The surface that this antibody covers on its target, a DUF1918 domain-containing protein from Streptomyces, is a stretch of beta strands bordered by loops. The strands expose valines and aromatic rings beside a glutamate, while the loops bring charged arginines and aspartates to the edge of the site.

The target sequence is: MGQLIAVDRGDGTGCYYAVDTTTRQAVGEVIPSDVHRGHYRAGVYHPSRGVMFVKVSGSSESLVDLTQAGTENFTTVQEALAAISRNRPR

The binder is an antibody Fv, and its starting sequences are: VH: QVQLVQSGAEVKKPGASVKVSCKGSGYIFTDFYIHWVRQAPGQRLEWIGEINPENGKTKYNQKFKGRVTLTVDISASTAYMELSSLRSEDTAVYYCARNWGTALIGIWGQGTLVTVSS VL: DVVMTQSPLSLPVTPGEPASISCRSSQSLQIFENISLLNWYLQKPGQSPQLLIYGASIRYSGVPDRFSGSGSGTDFTLKISRVEAEDVGVYYCMQDRHSPYTFGQGTKVEIK

A model of the two together, with the target as the first chain:
């Protein structure tokens, strides 16, 4: 698995693709929270489960298939990108 | 839960104008673009334009430029589409929609039937 | 404008059997090397369209895994591995790469 970079969608929505620099594939997305301005969700593309979101509970992370409390805890694009990297299917 | 609720059906004569509303709830209204799309009987879905509610900035499908005006009322969390100089060809269901993630059109309103007849 | 062409336009299916819908664009929808901005929607009878697939292959939250999208550039496919009764309706592809954003003609899927 390569290092991830954020690629801006380029349309002012504030959304980014998380791209693996080795495979050149999008492996996730960083999107704004619907309700918490300045916060982001870290979406992970799962091969069989579709887009999943990193949920933060205390010091642990898990993947959930619906946006919910705990999935909007990142305050920068780079924090969300790192969360995607930690939670990629291996 | 994110929801877009549109105003009711309209019947108009040729040459009139119509203004359709779209109220957003369950999210920060100013943080997400609103798109407008229509579906005439027997025709494909057709993108009309978009508005950024934060600053009122718009982009229009050139087919409708000059006849369509998109606006917002931030205090009411409501977007509006006004279409003027109506023709019978403008009879359609008009939808508002919001982006979801990297999809520009992901969450749809229920649609508003606009009928233009003599 | 980017022309989106779907095939077939009508698709009668038997429940439990697979279905496949093609979508082609007149211009590349690629935004980066491996990202294509192509969405699929289902409009069930009497309802608004609903998002199924975006980015050519990414399932929207809550969409069953019997739906899959593939393709890149100009040639895309939606597959339903086992059609169920609730899958009837009109399927649309849509490109959101080039303004004005454009839709295919629709593919009507119905139980035969």
């Amino acid at each position: 698995m390569g290092q991830l970079i954020a690629v801006d969608r380029g349309d002012g929505t504030g959304c980014y693709y998380a791209v693996d620099t080795t495979t050149r594939q999008a492996v996730g997305e960083v999107i704004p929270s619907d309700v918490h301005r300045g916060h982001y969700r870290a979406g992970v593309y799962h091969p069989s489960r579709g887009v999943m979101f990193v949920k933060v509970s205390g010091s642990s992370e898990s993947l959930v298939d619906l946006t919910q409390a705990g999935t909007e805890n990142f305050t920068t694009v780079q924090e969300a990108l790192a969360a995607i990297s930690r939670n990629r299917p291996r | 839960q994110v929801q877009l609720v549109q105003s009711g059906a309209e019947v108009k004569k040729p040459g009139a104008s119509v203004k359709v509303s779209c109220k957003g709830s369950g999210y920060i209204f100013t943080d997400f673009y609103i798109h407008w799309v229509r579906q005439a009987p027997g025709q494909r879905l057709e993108w009309i334009g978009e508005i950024n509610p934060e600053n009122g900035k718009t982009k229009y499908n050139q087919k409708f430029k000059g006849r369509v005006t998109l606006t917002v009322d931030i205090s009411a969390s409501t977007a509006y589409m006004e279409l003027s100089s109506l023709r019978s060809e403008d009879t359609a269901v008009y939808y508002c929609a919001r982006n979801w993630g990297t999809a520009l059109i992901g969450i749809w309103g229920q649609g508003t039937l606009v009928t233009v007849s003599s | 404008d980017v022309v989106m062409t779907q095939s077939p336009l009508s698709l009668p299916v038997t429940p439990g059997e697979p279905a496949s819908i093609s979508c082609r664009s007149s211009q590349s929808l690629q935004i980066f090397e491996n990202i294509s901005l192509l969405n699929w929607y289902l409009q069930k009878p009497g309802q608004s369209p609903q998002l199924l697939i975006y980015g050519a292959s990414i399932r929207y939250s809550g969409v069953p895994d019997r739906f899959s999208g593939s393709g890149s550039g100009t040639d895309f496919t939606l597959k339903i591995s086992r059609v169920e009764a609730e899958d009837v309706g009109v399927y649309y592809c849509m490109q959101d790469r080039h303004s004005p954003y454009t839709f295919g003609q629709g593919t009507k899927v119905e139980i035969k």

Positions are numbered sequentially along each chain, without an antibody numbering scheme. All structures and binding outcomes here are computational estimates, and none has been measured.

At the start, the first heavy-chain loop lies along target D34 to R37, and the third reaches target R9, Y17, E29 and F53. The first light-chain loop covers target V7, Y17, V19 and R24 to A26. Each mutant is built on, and compared with, the best design so far, called the reference.

The first mutant combines L to D at heavy-chain position 104 with F to Y at position 32 and N to L at position 34 of the light chain. The predicted effect on binding is strongly unfavorable. In the reference, heavy-chain L104 rests against target R9, light-chain F32 covers target V7, V19 and R24, and light-chain N34 hydrogen-bonds to the backbone of R24. The mutant cannot be placed reliably on the target. Adding polarity at packing sites while removing a hydrogen-bonding amide may be costly, but no single replacement can be blamed.

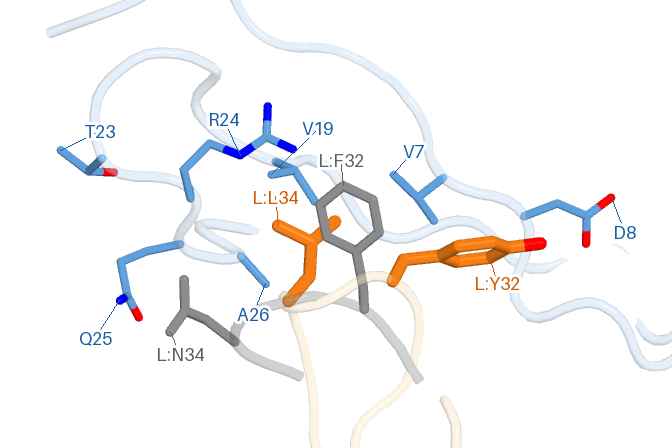
Light-chain F to Y at position 32 and N to L at position 34, overlaid on the earlier pose near target V7, V19, R24 and Q25, with old side chains gray, new ones orange and target residues blue. Dashes in these pictures mark polar contacts in a single prediction; some don't hold up in repeat predictions, and the text doesn't count them.

The mutant with R to K at heavy-chain position 98 is predicted to bind about as tightly as the reference. Arginine forms a salt bridge with target D34, which the shorter lysine hardly reaches, and light-chain Y54 gains contact with target V51. The bridge appears dispensable, though with no gain the reference stands.

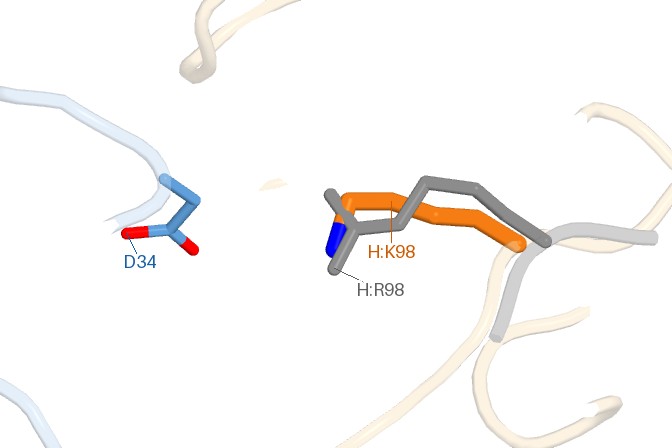
Heavy-chain R to K at position 98, beside target D34.

Adding Y to H at light-chain position 54 is expected to make binding tighter. This framework tyrosine hydrogen-bonds to target E29, whereas histidine only grazes E29, Y45 and V51. Elsewhere, light-chain S61 gains a hydrogen bond to the backbone of target V51, and light-chain D65 meets target S48. The benefit may therefore come from how the neighboring segment settles. This mutant becomes the reference.

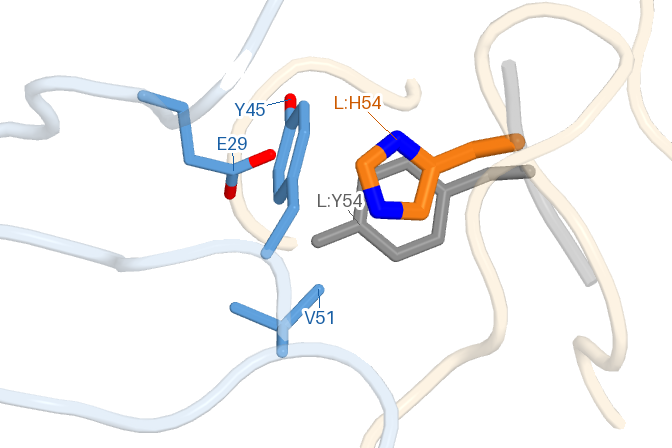
Light-chain Y to H at position 54, with target E29, Y45 and V51.

The binder is next altered by W to L at heavy-chain position 100. Its predicted grip stays as it was. Tryptophan, in the third loop, lies against target F53, while leucine finds no lasting partner. That aromatic contact seems to contribute little here, and the replacement is not kept.

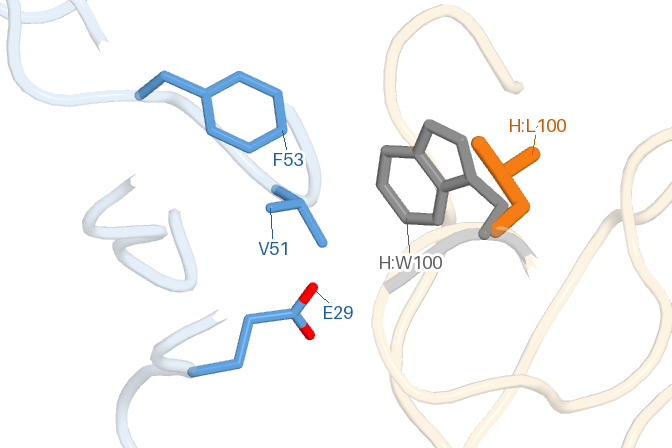
Heavy-chain W to L at position 100, with target E29, V51 and F53.

Carrying G to Y at heavy-chain position 26, the binder has a modelled affinity that matches the reference. Both residues merely brush target V35, so the added ring finds nothing new to hold. Glycine stays.

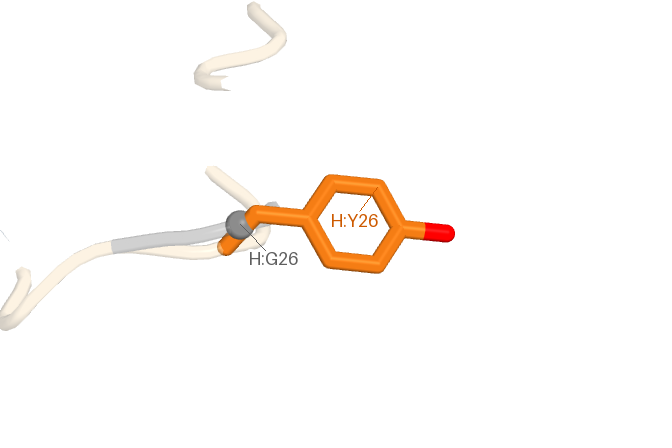
Heavy-chain G to Y at position 26, with no target residue near enough to draw.

For R to D at heavy-chain position 98, together with light-chain F to T at position 32 and Y to L at position 101, the computed effect is strongly unfavorable. The original residues respectively pair with target D34, cover V7 and V19, and skim D11. No dependable pose emerges for the mutant. Aspartate could repel D34, and threonine could leave the valines uncovered, but these possibilities cannot be separated.

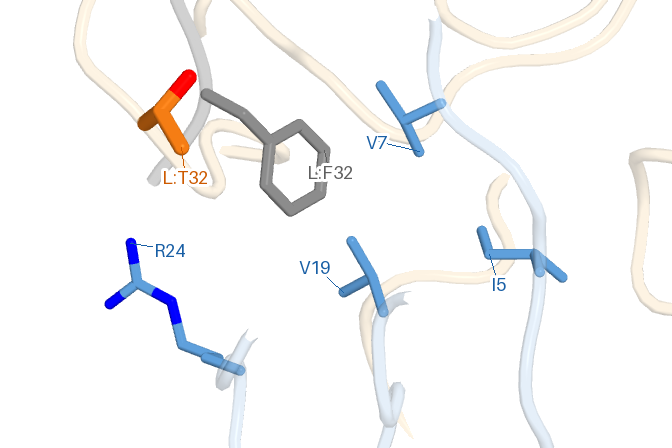
Light-chain F to T at position 32, with target I5, V7, V19 and R24.

The mutant with I to V at light-chain position 35 is predicted to bind less tightly than the reference. Isoleucine spans target Y17 and A26. Valine, one carbon smaller, keeps Y17 but loses A26, which suggests that the extra reach helps fill this nonpolar patch.

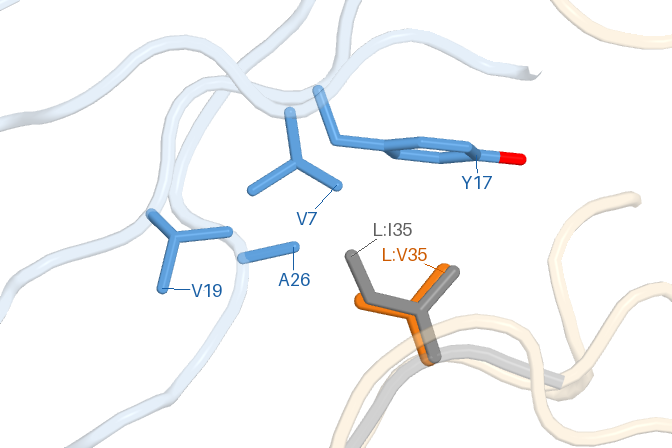
Light-chain I to V at position 35, with target V7, Y17, V19 and A26.

Introducing R to Q at heavy-chain position 98 is expected to make little difference to binding. Neutral glutamine gives up the salt bridge to target D34, heavy-chain Y27 also leaves D34, and light-chain D65 leaves target S48. A new hydrogen bond from heavy-chain T102 to target E29 may partly compensate. Again the bridge looks optional, and the reference is unchanged.

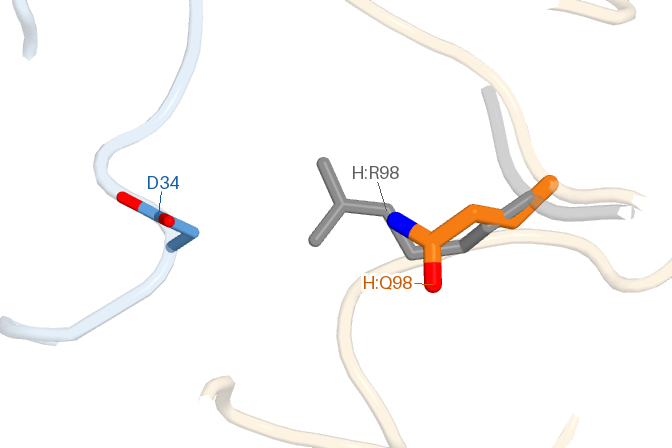
Heavy-chain R to Q at position 98, beside target D34.

The binder is altered by heavy-chain D to S at position 31 and W to F at position 100, plus light-chain H to Y at position 54. Its modelled grip is about the same. Serine loses the aspartate's salt bridge to target R37, phenylalanine touches target V51 as well as F53, and tyrosine recovers its hydrogen bond to target E29. Gains and losses may cancel, or each may be small. None of these replacements is carried forward.

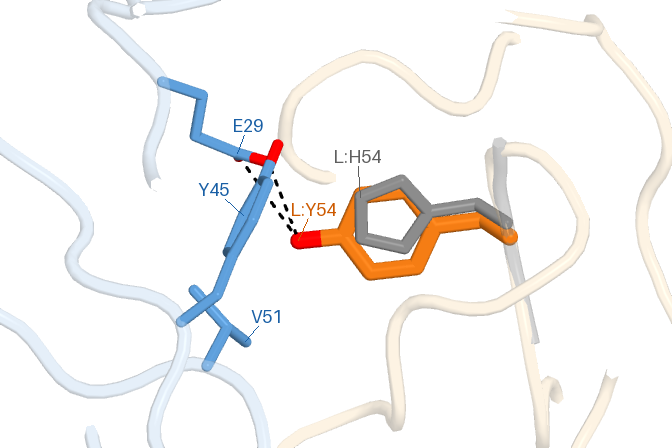
Light-chain H to Y at position 54, with target E29, Y45 and V51.

Carrying heavy-chain Y to F at position 27 and R to N at position 98, with light-chain I to V at position 35, the binder roughly equals the reference in predicted affinity. Both heavy-chain positions let go of target D34, as does heavy-chain I28. Heavy-chain D31 instead hydrogen-bonds to the backbone of target D34 and V35, although this brings two negative charges close. Valine again loses target A26. The contacts do not clearly explain why a replacement that hurts alone is tolerated here. The reference stays.

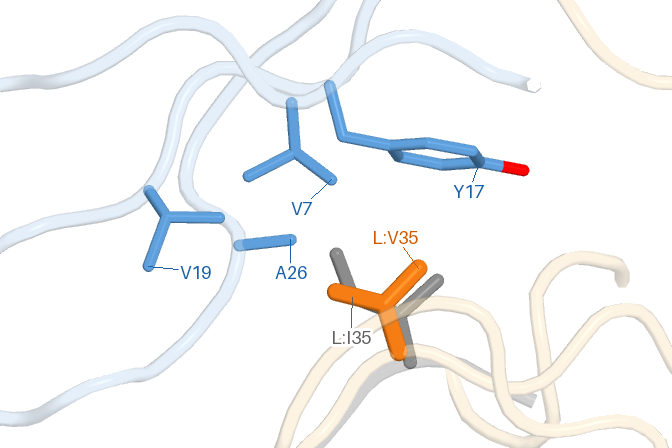
Light-chain I to V at position 35, near target Y17 and A26.

For heavy-chain Y to H at position 33 and T to M at position 102, with light-chain D to W at position 96, the predicted effect on binding is favorable. Where tyrosine only skims target D11, histidine hydrogen-bonds to its backbone and rests on T13. Methionine gives up threonine's hydrogen bonds to target R9 and Y17, but its long, flexible side chain lies across R9, C15, Y16, Y17 and E29. Tryptophan exchanges a salt bridge and a backbone hydrogen bond with R9 for packing against it.

Elsewhere, the heavy chain gains contacts with target P32, D34 and L66, while heavy-chain L104 withdraws from R9 and light-chain N34 from R24. Broader packing plausibly outweighs the lost polar bonds, though the credit belongs to the set. All three replacements enter the reference.

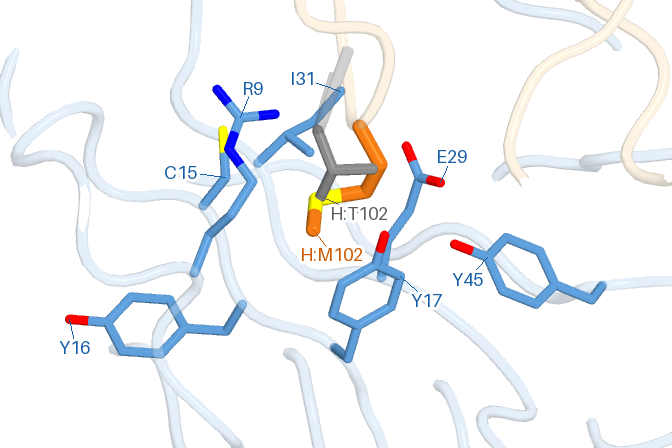
Heavy-chain T to M at position 102, with target R9, C15, Y16, Y17 and E29.

On this background, the mutant with H to Y at light-chain position 54 is predicted to bind more tightly than the reference. Histidine now leans on target Y45, whereas tyrosine hydrogen-bonds to E29 and lies against both E29 and V51. Heavy-chain M102 also gains a backbone hydrogen bond to E29. The earlier preference has reversed, perhaps because the surroundings of E29 have changed, so a position is worth revisiting once its neighbors differ. Tyrosine is carried forward.

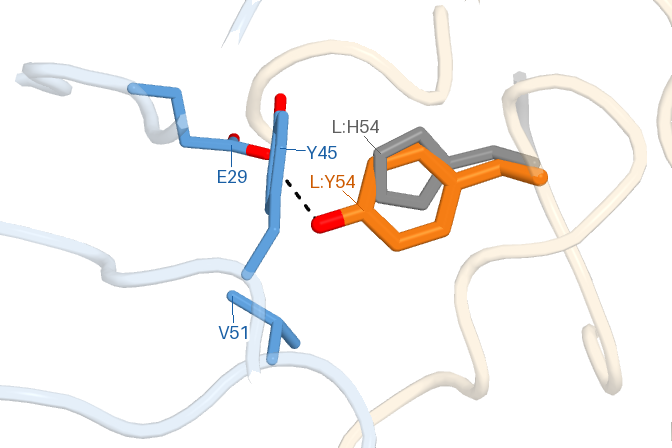
Light-chain H to Y at position 54, among target E29, Y45 and V51.

Adding Y to R at light-chain position 54 is expected to make binding much weaker. Arginine forms a salt bridge with target E29 and still touches V51, but the ring's packing on E29 disappears, as does the backbone hydrogen bond from heavy-chain M102. Since histidine and tyrosine have each been favored here, the site may suit an aromatic ring better than a complementary charge.

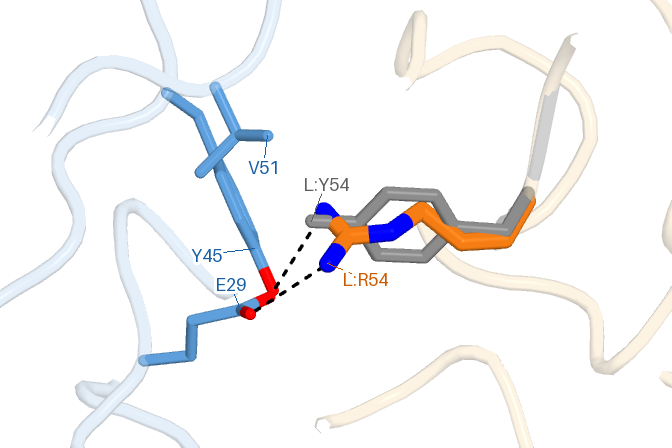
Light-chain Y to R at position 54, with target E29, Y45 and V51.

The binder is altered by L to T at heavy-chain position 104. Its computed grip is essentially unchanged. Leucine now has only marginal contact with target R9, and threonine adds a hydrogen bond to it. Such a bond may do little more than replace one to water. Leucine stays.

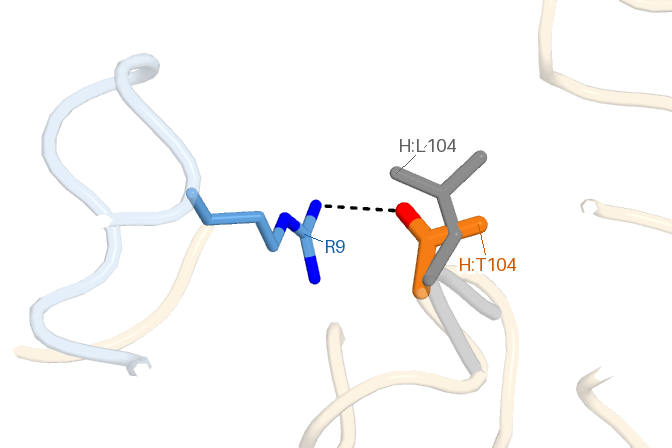
Heavy-chain L to T at position 104, beside target R9.

Carrying heavy-chain G to W at position 101, with light-chain I to Y at position 35 and R to Q at position 59, the binder forms a far weaker predicted interaction than the reference. Tryptophan keeps glycine's backbone hydrogen bond to target R9 and adds contacts with C15, I31, P32, D34 and L66. Tyrosine extends to target Y45, and glutamine hydrogen-bonds to the target backbone at G50 instead of S48. However, heavy-chain V2, I28 and F32 lose their packing on target D34, H36 and P32, respectively. The added bulk may displace useful neighbors, although no one replacement is isolated.

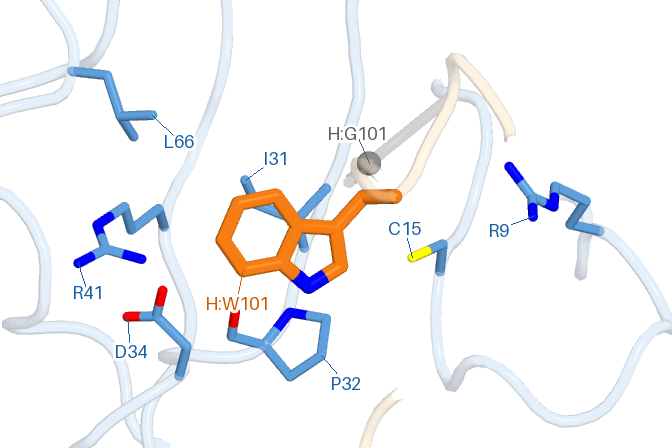
Heavy-chain G to W at position 101, with target R9, C15, I31, P32, D34 and L66.

For Y to N at heavy-chain position 27, the predicted effect is strongly unfavorable. Tyrosine presses against target D34, while the smaller asparagine only grazes D34 and V35. Heavy-chain V2, F32 and N99 also lose their respective contacts with target D34, P32 and T13. These wider losses suggest that the ring braces the region, consistent with phenylalanine being tolerated in an earlier combination.

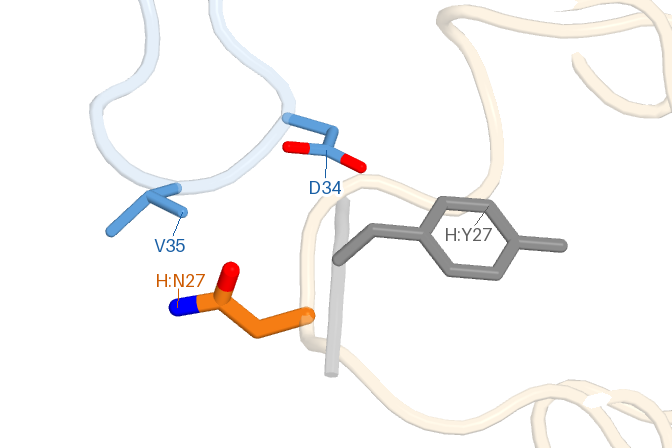
Heavy-chain Y to N at position 27, with target D34 and V35.

The mutant with H to Y at heavy-chain position 33 is predicted to bind about as tightly as the reference. Either ring hydrogen-bonds to the backbone of target D11 and rests on T13, though heavy-chain N99 loses its own T13 contact. Histidine is retained, but this reversal suggests that the earlier triple gain owes more to heavy-chain M102, light-chain W96 or both.

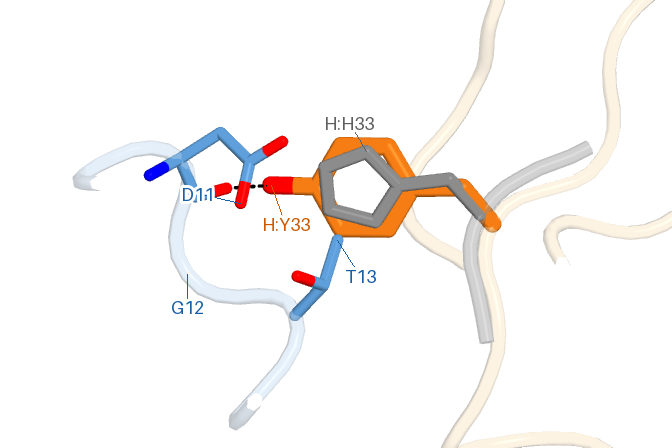
Heavy-chain H to Y at position 33, with target D11, G12 and T13.

Introducing T to N at heavy-chain position 30 is expected to leave binding about the same. Threonine's hydrogen bond to target R37 is lost, but heavy-chain E54 gains a salt bridge to that arginine, possibly making up the difference. The replacement is not adopted.

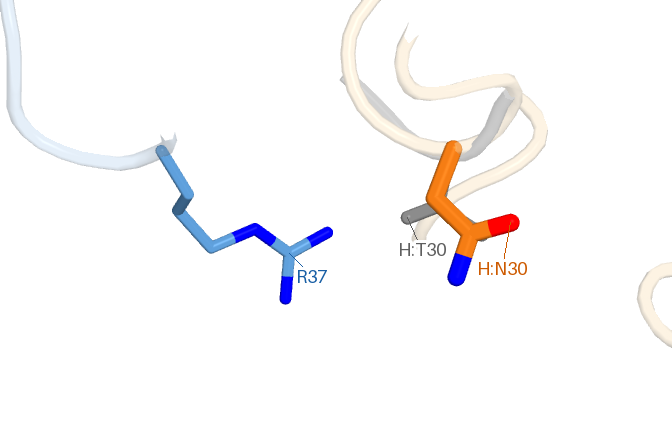
Heavy-chain T to N at position 30, beside target R37.

The best design overall carries heavy-chain Y to H at position 33 and T to M at position 102, and light-chain D to W at position 96, with light-chain position 54 back at its original tyrosine. It is predicted to bind far better than the starting design, and its interface is modelled with confidence.

Its sequences are: VH: QVQLVQSGAEVKKPGASVKVSCKGSGYIFTDFHIHWVRQAPGQRLEWIGEINPENGKTKYNQKFKGRVTLTVDISASTAYMELSSLRSEDTAVYYCARNWGMALIGIWGQGTLVTVSS VL: DVVMTQSPLSLPVTPGEPASISCRSSQSLQIFENISLLNWYLQKPGQSPQLLIYGASIRYSGVPDRFSGSGSGTDFTLKISRVEAEDVGVYYCMQWRHSPYTFGQGTKVEIK

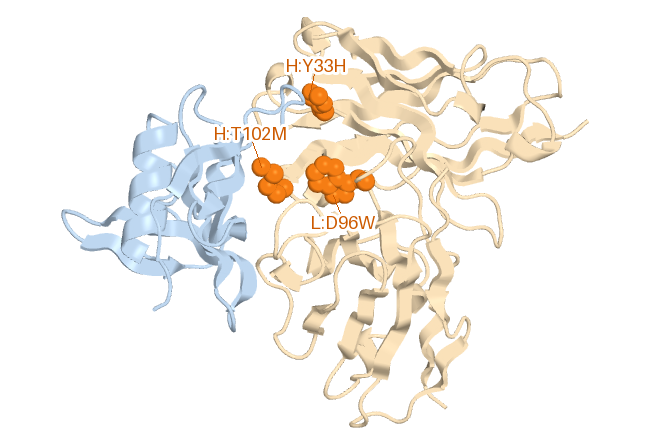
The whole final complex, with the target pale blue, the binder pale orange and side chains that differ from the start as orange spheres.

Against this target, the predictions favor broad packing around R9, Y17 and E29, supplied by a long nonpolar methionine at heavy-chain position 102 in combination with tryptophan at light-chain position 96. With those present, light-chain position 54 prefers tyrosine, which both covers and hydrogen-bonds to target E29. An aromatic ring is favored at heavy-chain position 27 beside target D34, as is isoleucine at light-chain position 35 over target Y17 and A26. Light-chain F32 looks worth keeping over target V7 and V19, though it is only ever replaced in combinations.

The predictions are more permissive at heavy-chain positions 26, 30, 33, 98, 100 and 104, where the single replacements tried change little. They disfavor arginine at light-chain position 54, a small polar residue at heavy-chain position 27 and shortening light-chain I35 on its own. Less certainly, they also warn against aspartate at heavy-chain positions 98 and 104, and against combining added bulk at heavy-chain position 101 and light-chain position 35.